# Nanobody mutations at a helix and strand site on oxidoreductase ylbE

An arginine, set beside a glutamate on a helix, was the most distinctive residue of the site examined on oxidoreductase ylbE from Staphylococcus. The site also included aliphatic residues along that helix and a neighbouring strand. The binder was a nanobody (VHH). Every structure and every effect on binding described here came from computation rather than experiment.

Target sequence: MNYTILHPGALTNAAGSGKIEAAQYFDGKGEIPREDVATVLKEIVTSNHFNHQEFQIISGDQDIKDALTQFENETD

Starting nanobody: QVKLEESGGGLVQAGGSLRLSCAASGSISRIFLMGWFRQAPGKEREFVADIMIEGGGTYYADSVKGRFTIYRDNYKNTVYLQMNSLKPEDTAVYYCNAIKLIIIKSYWGQGTQVTVSS

Computed backbone of the complex, before any changes:
């Protein structure tokens, strides 16, 4: 019943920056280090938030925790 | 469905070592991360270490860096946590965790107790 669908941008092997952008949809191509995807996954799993949500992540300028919190607030 | 079987916990003196094992079975083909969390009595569950199944990248909580090593056996679908230089504050139930990507699913083991005596 509870699920989250996460679409990361093209995965890269670059060192994780700890900074992303989250949105329901990005028009165009984005990239994201695998390490940053792993951090986002850990946040989603430990927070038990984002149930019944589908969204995308790419490299960006916000700290991961802040980007996810802002996304959650704006889509509620 | 992913099934996770943990082993290797126990009682050990401070400064000692333990190796935890977590064997994964079932529909394991889309697992992105496997790793360990721990929960001490009266505390929140906290991240310990994980490994990306593709590429093998590892990540550690600051409190365990240099003491713990996570690695996997490609032939057995098993992830290990080598815990060295154990401290009483490492005492907790350790849970194996597996996370699938795109439809995010988190799978947890039953937990294995690690007790470090002074």
């Amino acid at each position: 019943m509870n699920y989250t669908i996460l679409h990361p941008g093209a995965l890269t092997n670059a060192a994780g920056s700890g900074k992303i952008e989250a949105a329901q949809y990005f028009d165009g191509k984005g990239e994201i280090p695998r390490e940053d995807v792993a951090t986002v996954l850990k946040e989603i799993v430990t927070s038990n938030h984002f149930n019944h949500q589908e969204f995308q992540i790419i490299s960006g300028d916000q700290d991961i925790k802040d980007a996810l919190t802002q996304f959650e607030n704006e889509t509620d | 469905q992913v099934k996770l079987e943990e082993s290797g916990g126990g009682l050990v003196q401070a400064g000692g070592s333990l190796r935890l094992s977590c064997a994964a079975s079932g529909s394991i083909s889309r697992i992105f991360l496997m790793g360990w969390f721990r929960q001490a009595p009266g505390k929140e569950r906290e991240f310990v270490a994980d490994i990306m199944i593709e590429g093998g990248g590892t990540y550690y909580a600051d409190s365990v860096k240099g003491r713990f090593t996570i690695y996997r056996d490609n032939y057995k679908n098993t992830v290990y946590l080598q815990m060295n230089s154990l401290k009483p504050e490492d005492t907790a139930v350790y849970y194996c965790n597996a996370i699938k990507l795109i439809i995010i699913k988190s799978y947890w083991g039953q937990g294995t107790q690690v007790t470090v005596s002074s």

Residues were numbered sequentially along each chain, without an antibody numbering scheme. All mutations were in the binder, and each candidate was made from, and compared with, the best design so far.

1. M52R/I102L/I104F put a positive charge in CDR2 and altered two hydrophobic residues in CDR3. The starting design had no reliable pose, so the original residues had no assignable contacts. The candidate ranked worse. Its own placement was also uncertain, leaving the decline unexplained.

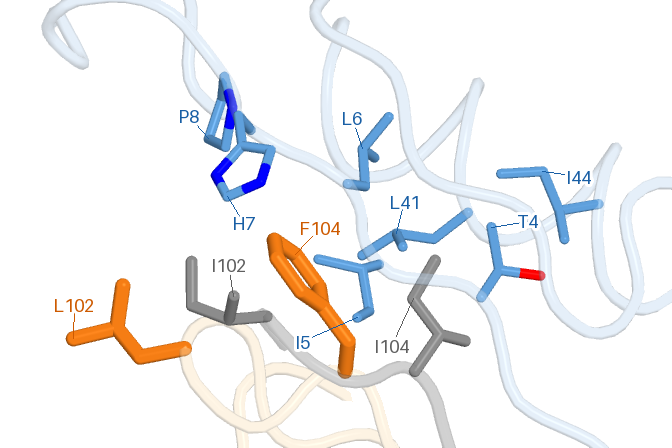
I104F and I102L are shown near target Thr4, Leu6 and Leu41, with old side chains gray, new ones orange and target residues blue. The close-ups each come from a single predicted structure, whose polar contacts are dashed; the text counts only contacts that most of the models share.

2. L33Y/I104L placed an aromatic ring in CDR1 and moved the side-chain branch at position 104, again with no defined starting contacts. Predicted affinity decreased. No dependable binding mode emerged to show why.

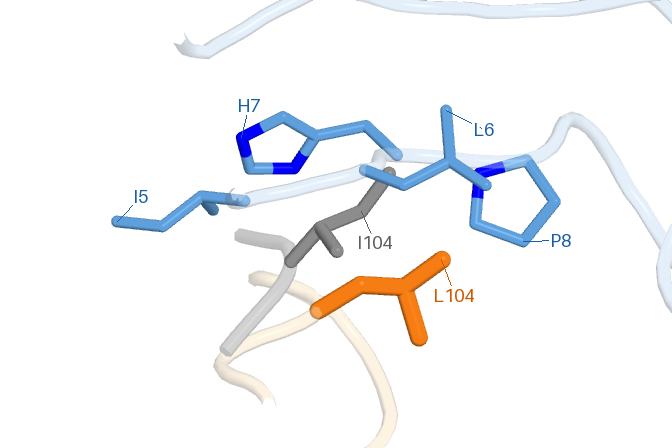
I104L is shown near target Ile5, Leu6, His7 and Pro8, with the old binder laid onto the new pose.

3. I99P/I102R/I104L replaced three CDR3 isoleucines whose partners were unknown. The result was a poorer predicted binder, still without a settled pose. Proline restricts the backbone and removes an amide hydrogen, but its part could not be separated from the other mutations.

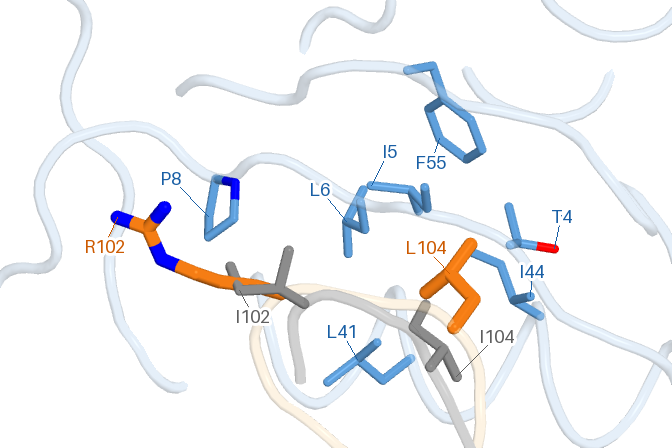
I104L and I102R are shown with target Thr4, Leu6, Pro8 and Leu41.

4. L33E/I102Y/I104T exchanged three aliphatic residues, none with established contacts, for more polar ones. This candidate ranked lower and could not be placed reliably either. The starting design was retained.

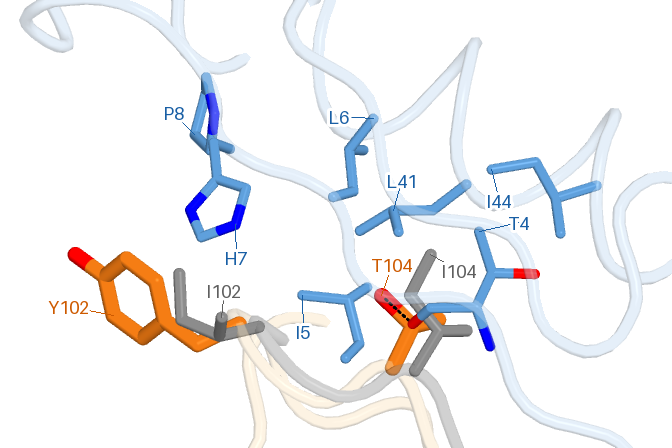
I104T and I102Y are shown with target Thr4, Leu6, His7 and Leu41.

5. G55N/I104V added an amide to CDR2 and shortened a CDR3 side chain, at positions that lacked defined partners. The candidate ranked far better and became the best design so far. A defined pose appeared, in which binder Asn55 hydrogen-bonded to target Asn13 and lay against target Arg34. Binder Val104 formed a backbone-to-backbone hydrogen bond with target Thr4 and packed against target Thr4 and Leu41. A small, nonpolar side chain may have let CDR3 approach the strand while the amide anchored CDR2, although neither mutation was tested alone.

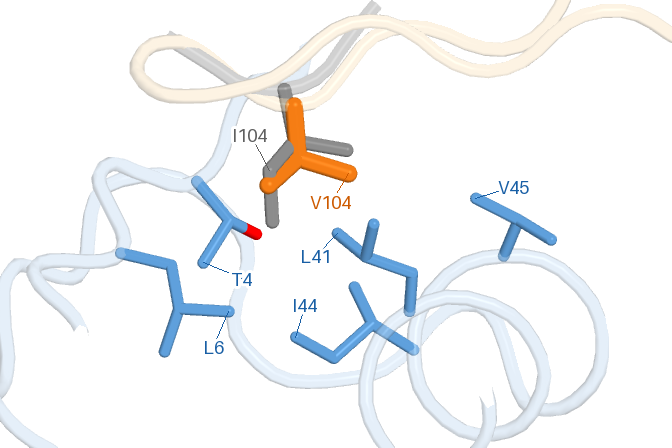
I104V is shown with target Thr4, Leu6, Leu41, Ile44 and Val45.

6. F32L/L33K altered two CDR1 residues facing the helix. Binder Phe32 had covered target Arg34, Val37, Ala38 and Leu41, while binder Leu33 had met target Ala38 and Lys42. Predicted affinity decreased sharply, and the pose became uncertain. Loss of the broad ring, a positive charge near target Lys42, or both could have been responsible.

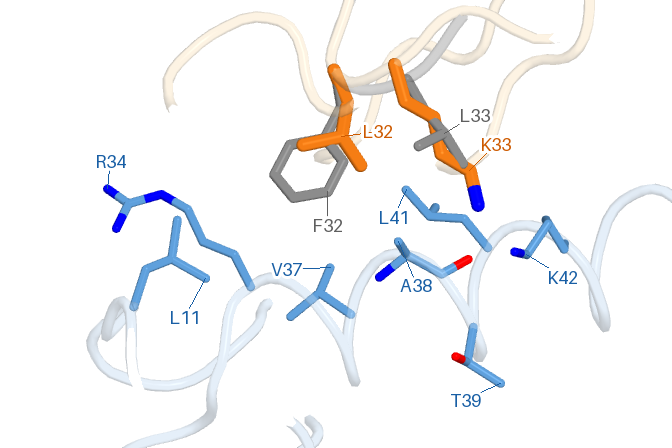
F32L and L33K are shown near target Arg34, Ala38, Leu41 and Lys42, with the variant laid onto the earlier design's pose.

7. L33I/I99Y changed the leucine resting on target Ala38 and Lys42 and the isoleucine resting on target Leu41 and Val45. The candidate ranked far lower. No trustworthy pose remained. Tyrosine may have been too bulky, or the branching of isoleucine may have fitted position 33 poorly.

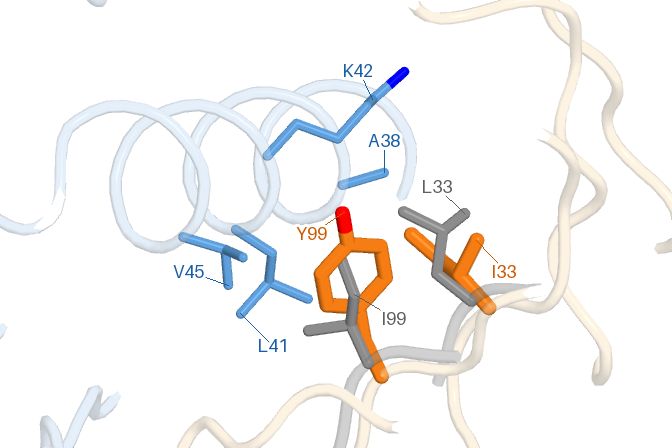
I99Y and L33I are shown with target Ala38, Leu41, Lys42 and Val45.

8. F32I/I103T replaced the ring lying along the helix from target Arg34 to Leu41, and an isoleucine that only grazed target Tyr3, Thr4 and Ile5. This was a much poorer predicted binder, with no clear placement. Given its broader contacts, binder Phe32 seemed the more costly loss, but the pair did not isolate it.

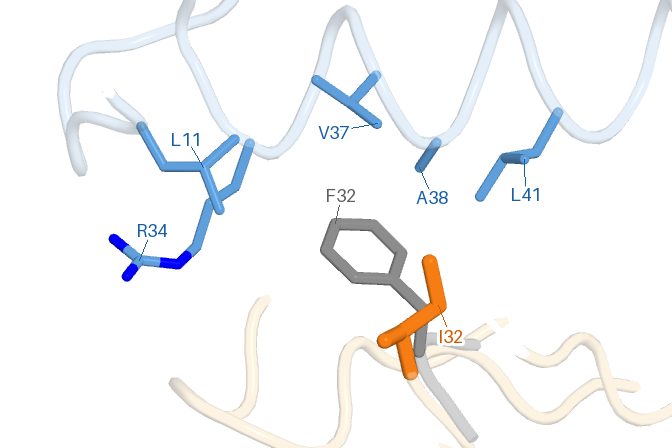
F32I is shown near target Leu11, Arg34, Val37, Ala38 and Leu41, with the variant laid onto the earlier design's pose.

9. N55D/I99L/I102E changed the amide bonded to target Asn13, the isoleucine against target Leu41 and Val45, and the residue whose backbone paired with target Leu6. The candidate ranked worse. Binder Leu99 and Glu102 preserved those contacts, but binder Asp55 lost the hydrogen bond and only brushed target Asn13 and Arg34. That arginine also lost its packing with binder Phe32 and its salt bridge with binder Glu54. Disruption around the arginine was therefore a plausible cause, despite the added negative charge.

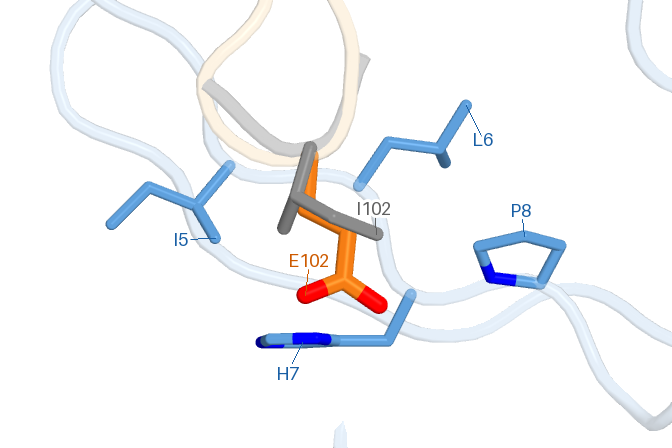
I102E is shown with target Ile5, Leu6, His7 and Pro8.

10. F32N/N55D/I102F altered the ring on the target helix, the partner of target Asn13 and the residue paired with target Leu6. A large decrease in predicted affinity followed, and contacts could no longer be assigned. Removing a hydrophobic anchor and a hydrogen-bond donor together may have destabilized the pose.

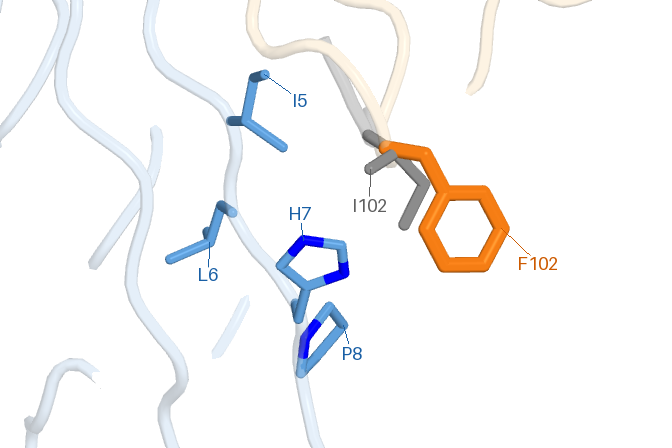
I102F is shown with target Ile5, Leu6, His7 and Pro8.

11. M52I replaced a CDR2 methionine that touched target Arg34, Glu35 and Ala38. Predicted affinity increased, and the mutation was carried forward. Binder Ile52 stayed against target Arg34 and Ala38 but no longer reached Glu35. The gain belonged to this mutation alone, though no new contact explained it. A shorter, less flexible side chain may have been easier to seat on the helix.

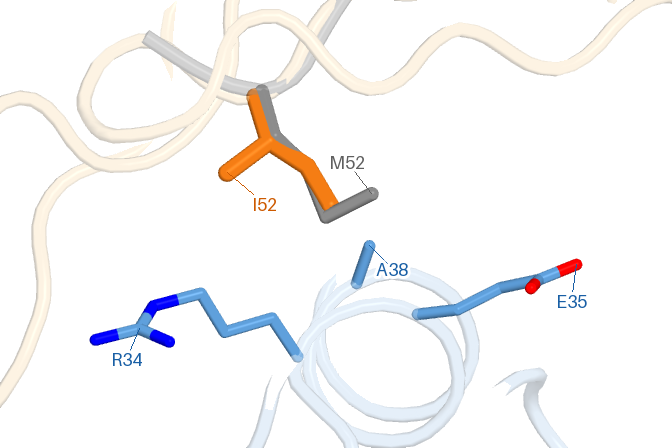
M52I is shown with target Arg34, Glu35 and Ala38.

12. N55I/K105Y replaced the asparagine contacting target Asn13 and Arg34, and a lysine that scarcely reached target Tyr3. The candidate ranked lower. Binder Tyr105 packed against target Met1 and Tyr3, and binder Ile52 and Ile102 gained contact with target Glu35 and Pro8, respectively. Binder Ile55 still met target Arg34 but could not hydrogen-bond to Asn13, a loss that probably outweighed the extra packing.

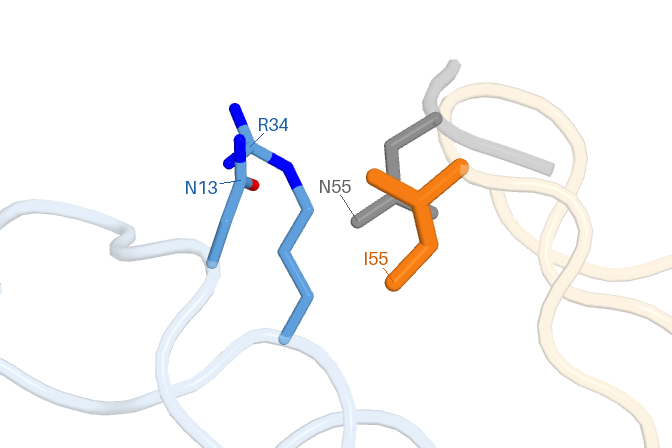
N55I is shown with target Asn13 and Arg34.

13. K100T/K105R changed two CDR3 lysines in marginal contact with target Leu41 and Tyr3, respectively. This gave a better predicted binder, and both mutations were kept. Binder Thr100 remained peripheral, while binder Arg105 lay against target Met1. Binder Phe37 and Phe47 lost their respective contacts with target Thr46 and Lys42. The new arginine's packing may have helped, but the contacts did not clearly account for the gain.

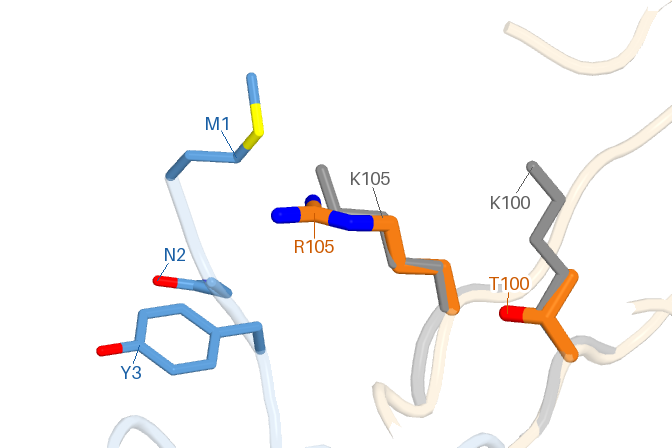
K105R and K100T are shown with target Met1, Asn2 and Tyr3.

14. G57R/Y59L/S106E replaced a glycine with no persistent partner, a tyrosine that skimmed target Lys42 and a serine against target Val45. The candidate ranked higher and became the best design so far. Binder Arg57 packed against target Glu35 and formed a salt bridge with it, and binder Ile52 regained contact with that glutamate. Binder Leu59 and Glu106 kept their predecessors' contacts. The new charge pair was a plausible contributor, although the three mutations were not separated.

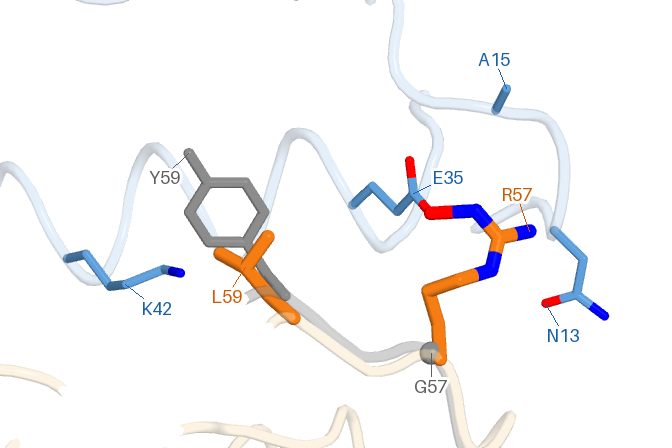
G57R and Y59L are shown with target Asn13, Ala15, Glu35 and Lys42.

15. R105F put an aromatic ring in place of the arginine on target Met1. Predicted affinity was essentially unchanged, and arginine was retained. Binder Phe105 touched both target Met1 and Tyr3, suggesting that further packing at this end of the site offered little net benefit.

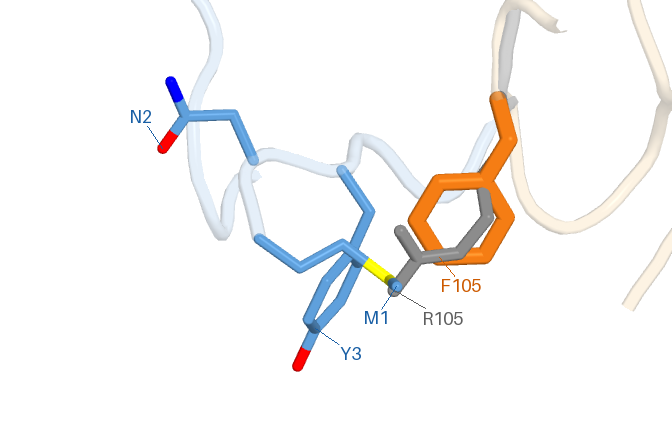
R105F is shown with target Met1, Asn2 and Tyr3.

16. F32L/L101F shrank the residue covering target Arg34, Val37, Ala38 and Leu41, and enlarged the one against target Leu6 and Pro8. The candidate ranked far worse. Binder Leu32 kept the same partners, while binder Phe101 met target Pro8, Leu11 and Leu41 but left Leu6. Binder Asn55 shifted its packing from target Arg34 to Asn13, binder Ile102 lost target His7, and binder Val104 gained target Ile44. Leucine may have covered the helix less fully, or the new ring may have displaced CDR3.

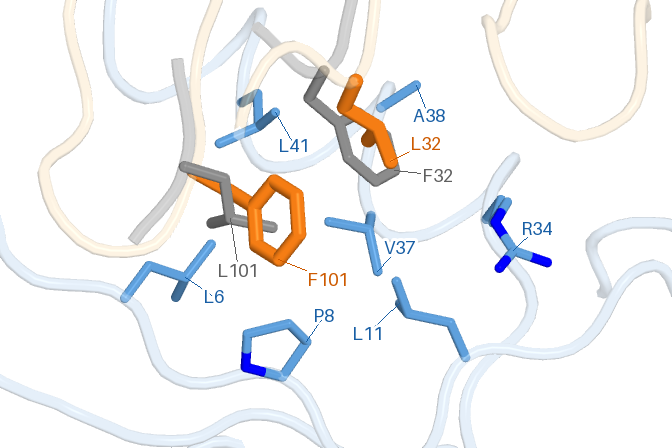
F32L and L101F are shown with target Leu6, Pro8, Leu11, Arg34 and Leu41.

Candidate 14 was the best design overall. It carried M52I/G55N/G57R/Y59L/K100T/I104V/K105R/S106E, ranked far better than the start and had a confidently predicted interface.

Final nanobody: QVKLEESGGGLVQAGGSLRLSCAASGSISRIFLMGWFRQAPGKEREFVADIIIENGRTLYADSVKGRFTIYRDNYKNTVYLQMNSLKPEDTAVYYCNAITLIIVREYWGQGTQVTVSS

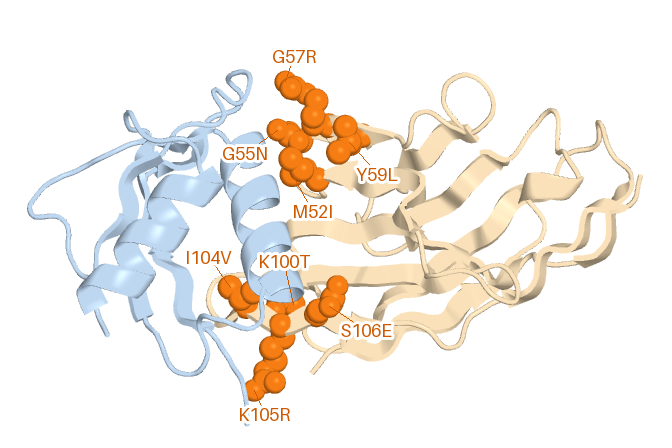
The final complex is shown with the target pale blue, the binder pale orange and side chains that differ from the start as orange spheres.

The predictions favored a binder that covered the target helix with hydrophobic side chains and paired its backbone with the adjacent strand. Binder Phe32, Leu33, Ile52 and Ile99 covered the helix from target Arg34 to Val45. Binder Ile102 and a compact Val104 made backbone hydrogen bonds to target Leu6 and Thr4, with binder Leu101 packed alongside. Around this core, the favored residues were complementary polar ones: a neutral amide at binder position 55 for target Asn13, binder Arg57 for target Glu35, and the unvaried binder Asp50 for target Lys42. Binder position 105 accepted arginine or phenylalanine about equally.

The predictions disfavored every candidate that replaced binder Phe32, Leu33 or Asn55, or put an aromatic ring at position 99 or 101, although each of these changes came with other mutations. Added packing did not by itself raise predicted affinity.